Editing a minibinder against a heptose phosphatase

A tyrosine, the second of an adjacent pair, sits on a strand of D,D-heptose 1,7-bisphosphate phosphatase from an Omnitrophica bacterium, near a helix rich in lysines. This enzyme was the target for a 68-residue minibinder. All structures and binding effects described here were predicted by computation, and none was measured.

Target sequence: MKVVFLDRDGVINKYPGDTRYVTRWEEFEFIPGSIEAIAKFNEKGFKVFIISNQAGVGKGLYSEKQLNRITKNMVKIMKRRNAEVTGIYYCIHHPQDNCSCRKPKTGLLVRALKDFGLRPTVSFFIGDSMVDVETAKNFGIKSVLLLSGKEKISHQQKWLFKPDYIFDNLLIASYYLCSHYE

Starting binder: MSVFKKPTREQLEKIIELYREGKVELSVLDVDGKYYLMVAISNGGTIRIIAFEISEKDAEEVEEVINQ

Folding the sequences together gives this model.
Amino acid sequence: MKVVFLDRDGVINKYPGDTRYVTRWEEFEFIPGSIEAIAKFNEKGFKVFIISNQAGVGKGLYSEKQLNRITKNMVKIMKRRNAEVTGIYYCIHHPQDNCSCRKPKTGLLVRALKDFGLRPTVSFFIGDSMVDVETAKNFGIKSVLLLSGKEKISHQQKWLFKPDYIFDNLLIASYYLCSHYE
Amino acid sequence: MSVFKKPTREQLEKIIELYREGKVELSVLDVDGKYYLMVAISNGGTIRIIAFEISEKDAEEVEEVINQ
Repeated sequence: MKVVFLDRDGVINKYPGDTRYVTRWEEFEFIPGSIEAIAKFNEKGFKVFIISNQAGVGKGLYSEKQLNRITKNMVKIMKRRNAEVTGIYYCIHHPQDNCSCRKPKTGLLVRALKDFGLRPTVSFFIGDSMVDVETAKNFGIKSVLLLSGKEKISHQQKWLFKPDYIFDNLLIASYYLCSHYE
Repeated sequence: MSVFKKPTREQLEKIIELYREGKVELSVLDVDGKYYLMVAISNGGTIRIIAFEISEKDAEEVEEVINQ
């Protein structure tokens, strides 16, 4: 069985900028092709999870209700366009809370697999930042970096971790991974 | 494509019970005549969200519960 873990910001929706957050639905904008990519993963037998740090809630910049409203609208549009997500997991802790779930810690990934009783033989973490690459390495799965969010190829010399794959966006990643991991 | 299984009657009743205990938040999504129950579980700084396909009748029942 096959699993992809996706970051949200900079992967599915447009990156809000360093130290910024999507705090309300009106600020959320899908990256072109991201919904199609999720549908492609579904078609090829991947279970898809969203794993995201949403520390703005812990910082008091927006509420759990606002985050849930963003998520409800995102899921509604994805389902209308035949894209399914198996589960969505957020860490809403303040960064200083020393929790077990904030990436690059792996608590949310552990919880996602446990909740659904999954033992995948192929897994990827797809994200837009070095935190995501480190999360994949900490969890012992393949790391995929997208250039659609925080990290740019010009940052490569500063990367502490080498991604297993680099793609421009989620759509390109979906075509490559789905064709090479049957 | 994968679609989440409809909950059994017992599973739905348990979900409603958790809502009444304040342990989950519930939303009903109407997507072109298909209904989904979105269950958000907030525990100690983690939010977990799972969506189930449900019947229109069950959607109406859940809507009544969350609006009361």

A script made each candidate by editing the best design so far, called the reference. The starting binder could not be placed on the target with confidence.

The first candidate carried I49R, on the binder's third strand, where isoleucine had no reliable contacts. Benchmarked against the reference, it ranked about equally for predicted binding. The placement stayed uncertain, and the edit was dropped.

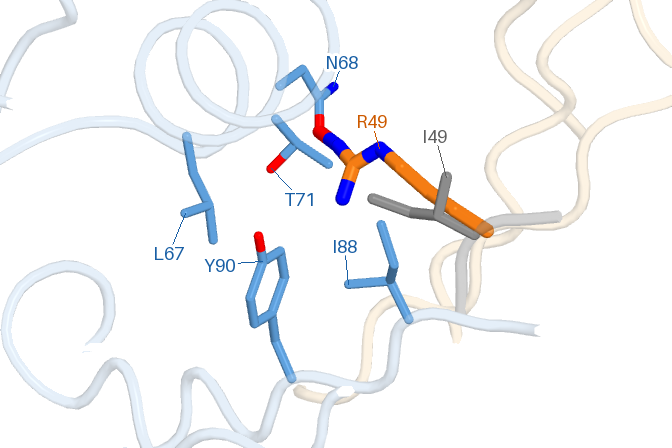
I49R near target I88 and Y90, with the old side chain in gray, the new one in orange and target residues in blue. These views use one predicted model apiece and draw its polar contacts as dashes; the description keeps to bonds found in a majority of the models.

I47V shortened another unplaced isoleucine on that strand. Under this edit, predicted binding was essentially unaffected. Removing one carbon did not settle the pose, so isoleucine stayed.

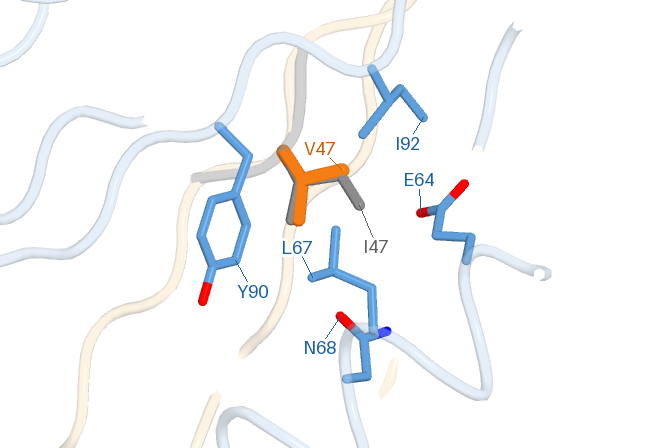
I47V with target E64, Y90 and I92.

D58T removed a charge from the binder's second helix, at a position with no known partner. The computed binding call was no real change. No dependable pose emerged, and the edit was set aside.

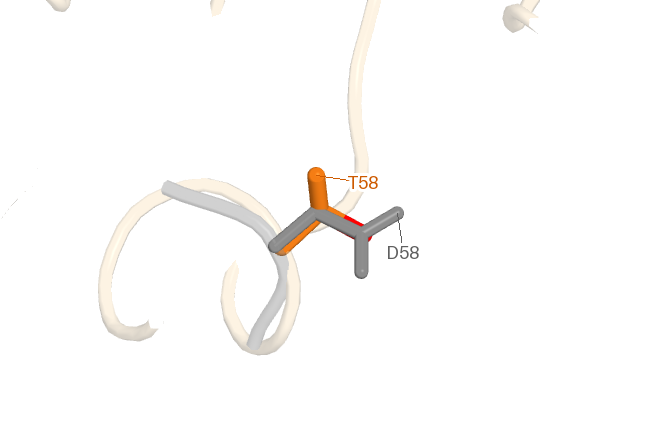
D58T, with no target residue close enough to draw.

S27G removed a serine side chain, also without established contacts, from the binder's first strand. It ranked about level with the reference for predicted binding. With the pose still unresolved, serine was retained.

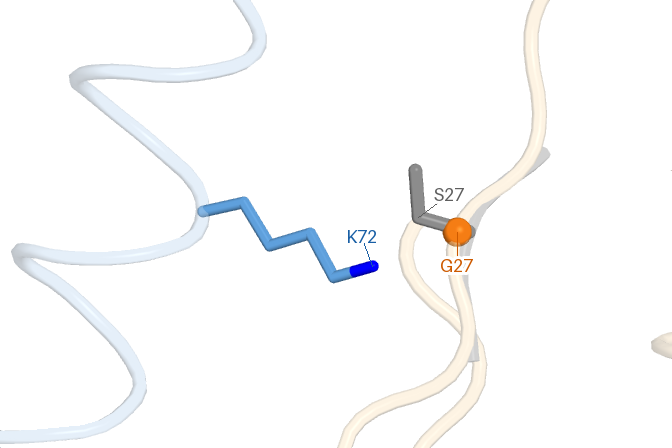
S27G with target K72.

R20K exchanged one positive residue for another in the binder's first helix, where arginine had no assigned partner. Modelled binding hardly moved. The binder remained unplaced, and the edit was discarded.

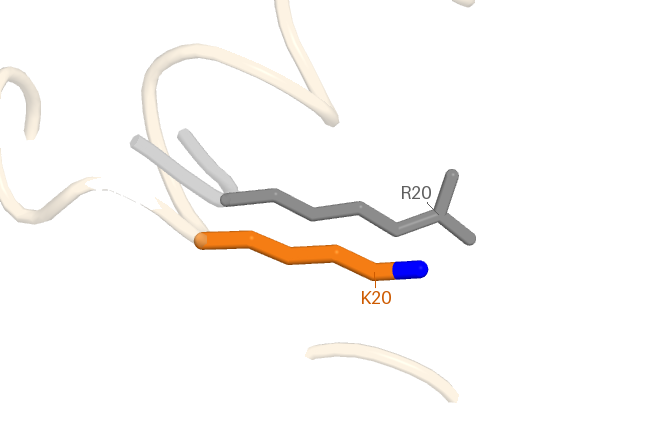
R20K, with no target residue within drawing range.

Y36H put a smaller ring on the binder's second strand, replacing a tyrosine whose contacts were unknown. The predicted call was again no change, and tyrosine stayed. Without a trustworthy pose, such ties said little about what a position needed.

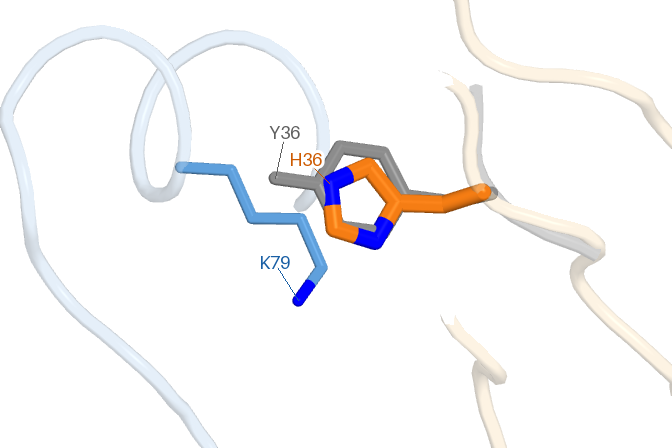
Y36H with target K79.

I50F replaced an unplaced isoleucine on the binder's third strand with an aromatic residue. Against the reference, it ranked far higher for predicted binding. A confident pose appeared, with F50 lying against target G87, Y89 and F116. A flat ring probably suited this patch, where glycine leaves room beside two aromatic side chains. This candidate became the reference.

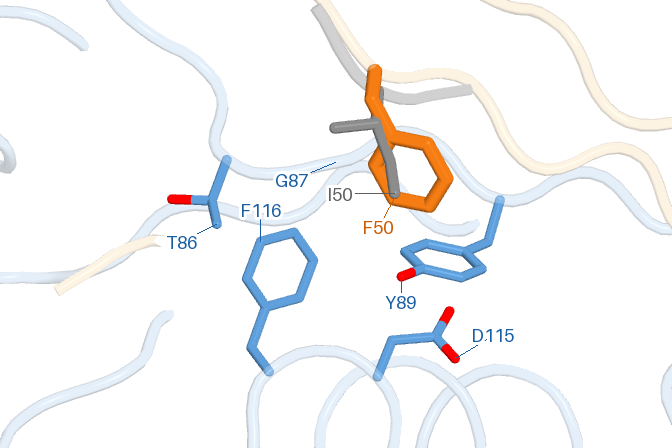
I50F with target G87, Y89 and F116.

M38F changed a methionine on the binder's second strand that rested against target K72. Under M38F, predicted binding was worse. The binder adopted a different pose, with F38 on target Y175 and Y176. The rigid ring may have fitted poorly where flexible methionine had lain, though the move made that hard to judge. Methionine stayed.

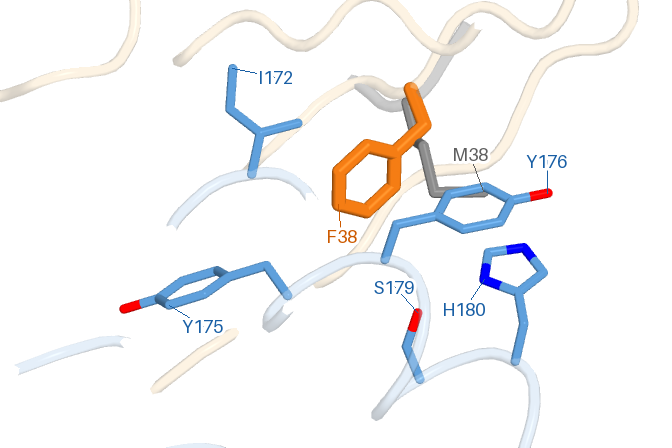
M38F near target Y175 and Y176, with the old binder overlaid on the new pose.

V31Y enlarged a valine on the binder's first strand that touched target K79 and R80. The computed call was roughly no change. The pose did shift, however, taking Y31 to target K40 and Y175. The tie therefore did not show that tyrosine fitted the original site, and the reference stood.

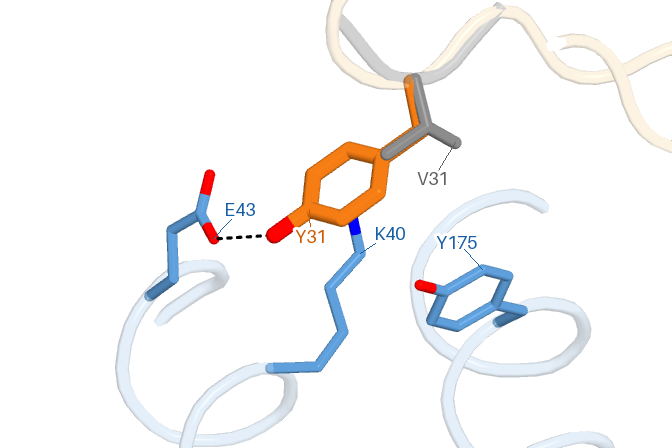
V31Y near target K40 and Y175, with the old binder overlaid on the new pose.

L29Y, on the same strand, replaced a leucine nestled against target K72 and V75. It ranked about equally with the reference for predicted binding. Tyrosine touched target V75 and K76, while binder M38 picked up target N68 and T71. Either side chain seemed able to cover this stretch of helix, and leucine was kept.

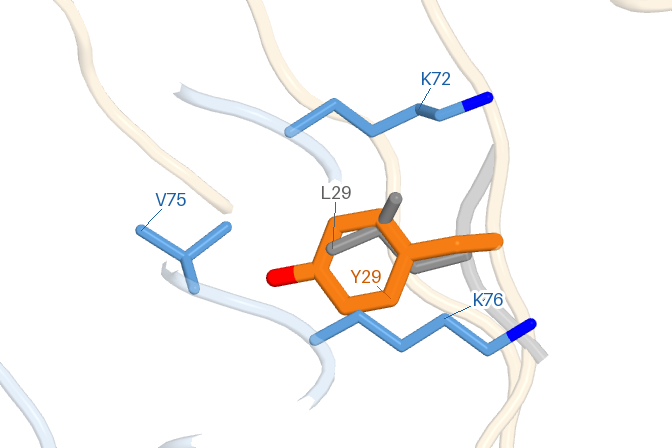
L29Y with target K72, V75 and K76.

S27D put a negative charge on the binder's first strand, where serine now touched target K72. With this edit, predicted binding was better. Aspartate kept that contact and added a salt bridge to the lysine, while binder M38 gained target T71. Pairing opposite charges was the likely benefit, and D27 entered the reference.

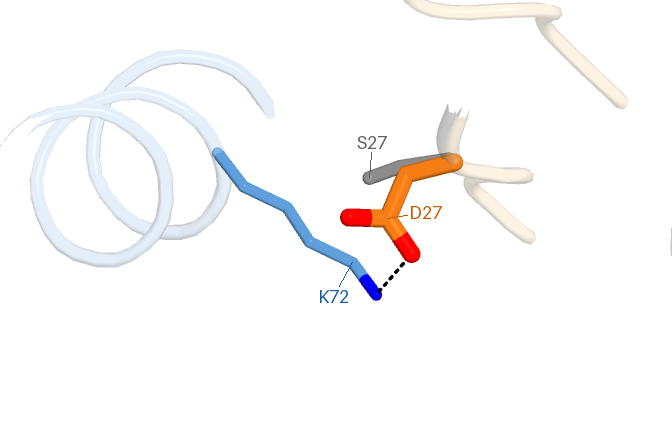
S27D with target K72.

E25T and T46V came together. On the binder's first strand, E25 had grazed target K65 and N68; on its third, T46 had brushed target Y90, I92, H93, C101 and L108. The predicted call for the pair was a gain. V46 settled against target C101 and L108, T25 only skimmed target N68, and binder M38 lost target T71. Swapping threonine's hydroxyl for a methyl plausibly suited those nonpolar neighbors, but neither edit was tested alone. Both were carried forward.

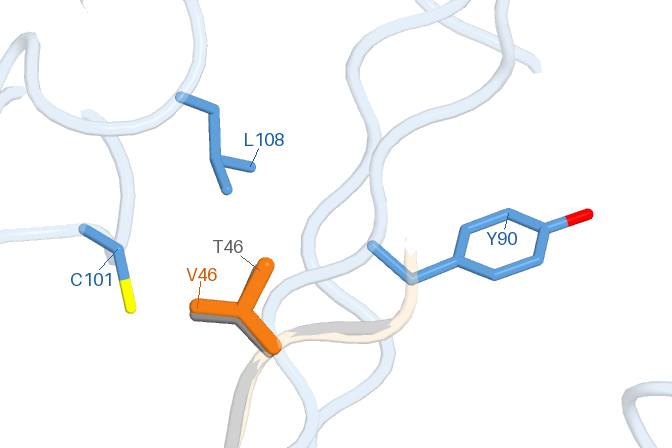
T46V with target Y90, C101 and L108.

L29D and I47H were also paired. Binder L29 lay on target K72 and V75, while binder I47 touched target E64, Y90 and I92 and made a backbone hydrogen bond to Y90. The candidate ranked below the reference for predicted binding. D29 formed a salt bridge with target K76 but left V75, which binder M38 picked up. H47 kept the old contacts and added a hydrogen bond to target N68. Elsewhere, binder D32 lost its salt bridge to target R80, and binder R48 its packing against target D115. The new polar bonds may not have repaid the loss of two hydrophobic side chains, though the blame could not be divided. Both edits were dropped.

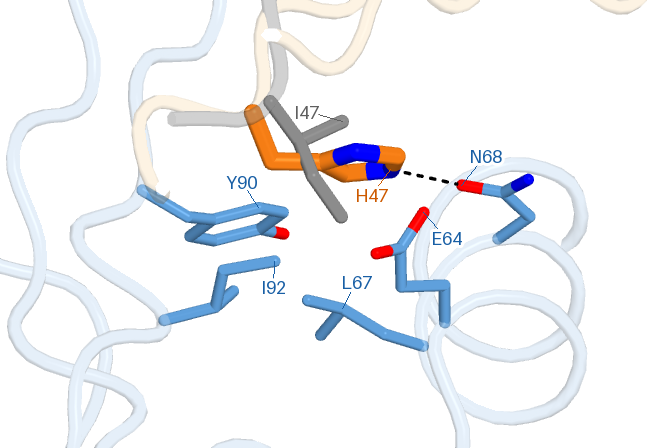
I47H with target N68, Y90 and I92.

G45L added a side chain in the loop before the binder's third strand, where glycine made a backbone hydrogen bond with target I92. Modelled binding was worse. L45 kept that bond and gained both packing and a backbone hydrogen bond with target H93. However, binder G44 lost its own bond to H93, and binder F4 and R48 lost their packing on target T86 and D115, respectively. The loop may have needed glycine's flexibility to sit properly, and glycine stayed.

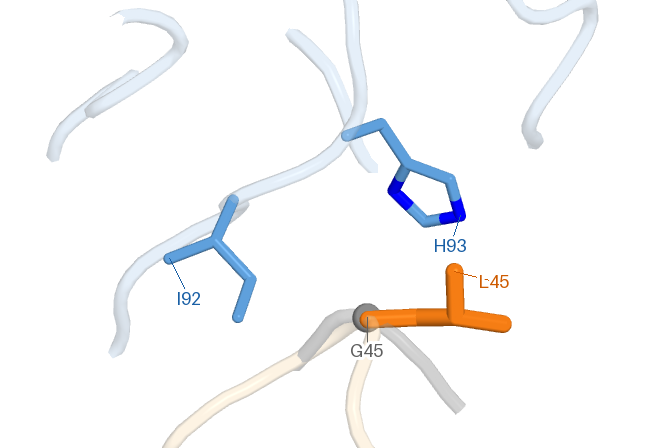
G45L with target I92 and H93.

S42Y enlarged a serine on the binder's second strand that hydrogen-bonded to target E64. The computed call was a loss. Tyrosine leaned on E64 without the hydrogen bond, and binder I47 lost touch with that glutamate. New contacts from binder D27 to target N68 and from binder I49 to target I88 evidently did not compensate. A small hydroxyl side chain probably fitted better here, and it was retained.

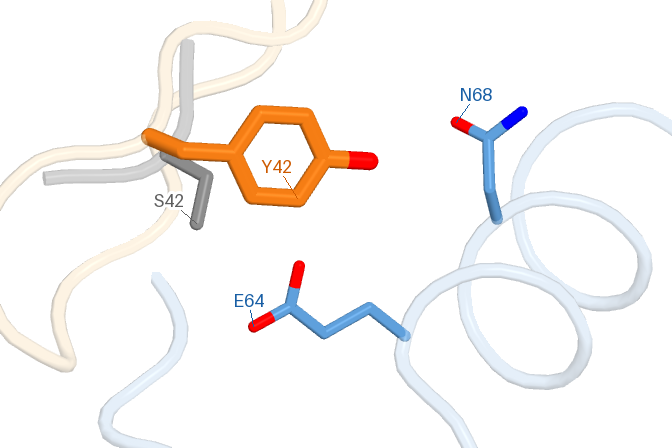
S42Y with target E64 and N68.

F50I restored the binder's original isoleucine in place of the ring touching target G87, Y89 and F116. It ranked lower than the reference for predicted binding. Isoleucine reached only F116, and binder R48 stopped packing against target D115. This supported the idea that the ring's breadth mattered, and phenylalanine stayed.

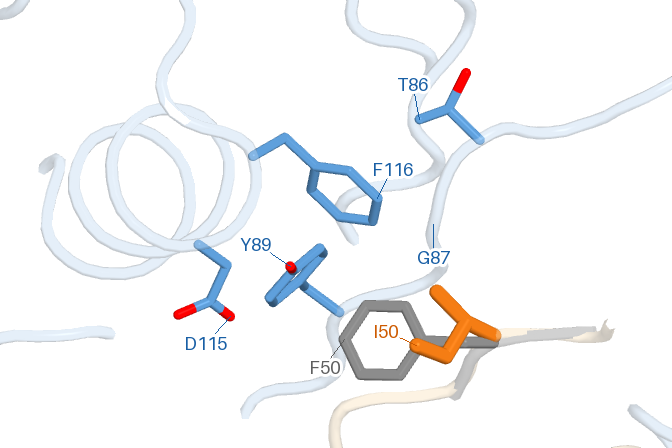
F50I with target G87, Y89 and F116.

T25Y enlarged the threonine on the binder's first strand that just reached target N68. Predicted binding was about the same. Tyrosine made fuller contact with N68 to no apparent benefit, suggesting a tolerant position at the interface's edge. The edit was not kept.

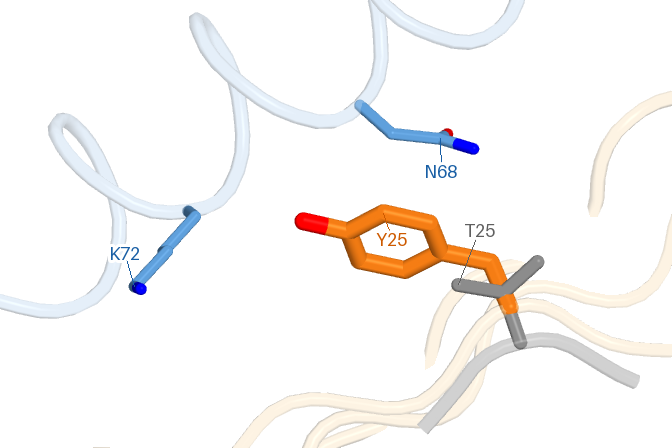
T25Y with target N68 and K72.

The best design overall combined I50F, S27D, E25T and T46V. It ranked far above the start for predicted binding, and its modelled interface was confident.

Final binder: MSVFKKPTREQLEKIIELYREGKVTLDVLDVDGKYYLMVAISNGGVIRIFAFEISEKDAEEVEEVINQ

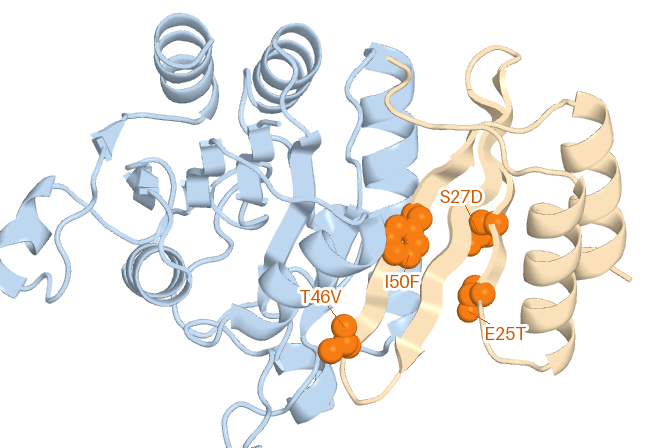
The final complex, with the target in pale blue, the binder in pale orange and side chains that differ from the start as orange spheres.

For this target, the predictions favored a binder strand laid along the target's own, with backbone hydrogen bonds from binder G45, I47 and I49 to target I92, Y90 and I88. The clearest side-chain preference was for an aromatic ring at binder position 50, covering target G87, Y89 and F116. The best model also had nonpolar binder residues at 46, against target C101 and L108, and at 47 and 49, against target Y90, although their separate contributions were not established.

Around that strand, the predictions favored aspartate at binder position 27, opposite target K72. The model held two further salt bridges, from binder D32 to target R80 and from binder R48 to target D115. Binder L29, V31 and M38 lay along the lysine-rich helix, and positions 25 and 29 tolerated tyrosine. The changes to avoid, by these predictions, were bulk in place of binder G45 or S42, phenylalanine at 38, and polar residues at 29 and 47 together. Several of those added contacts and still ranked lower, so a new contact had to be weighed against whatever it displaced.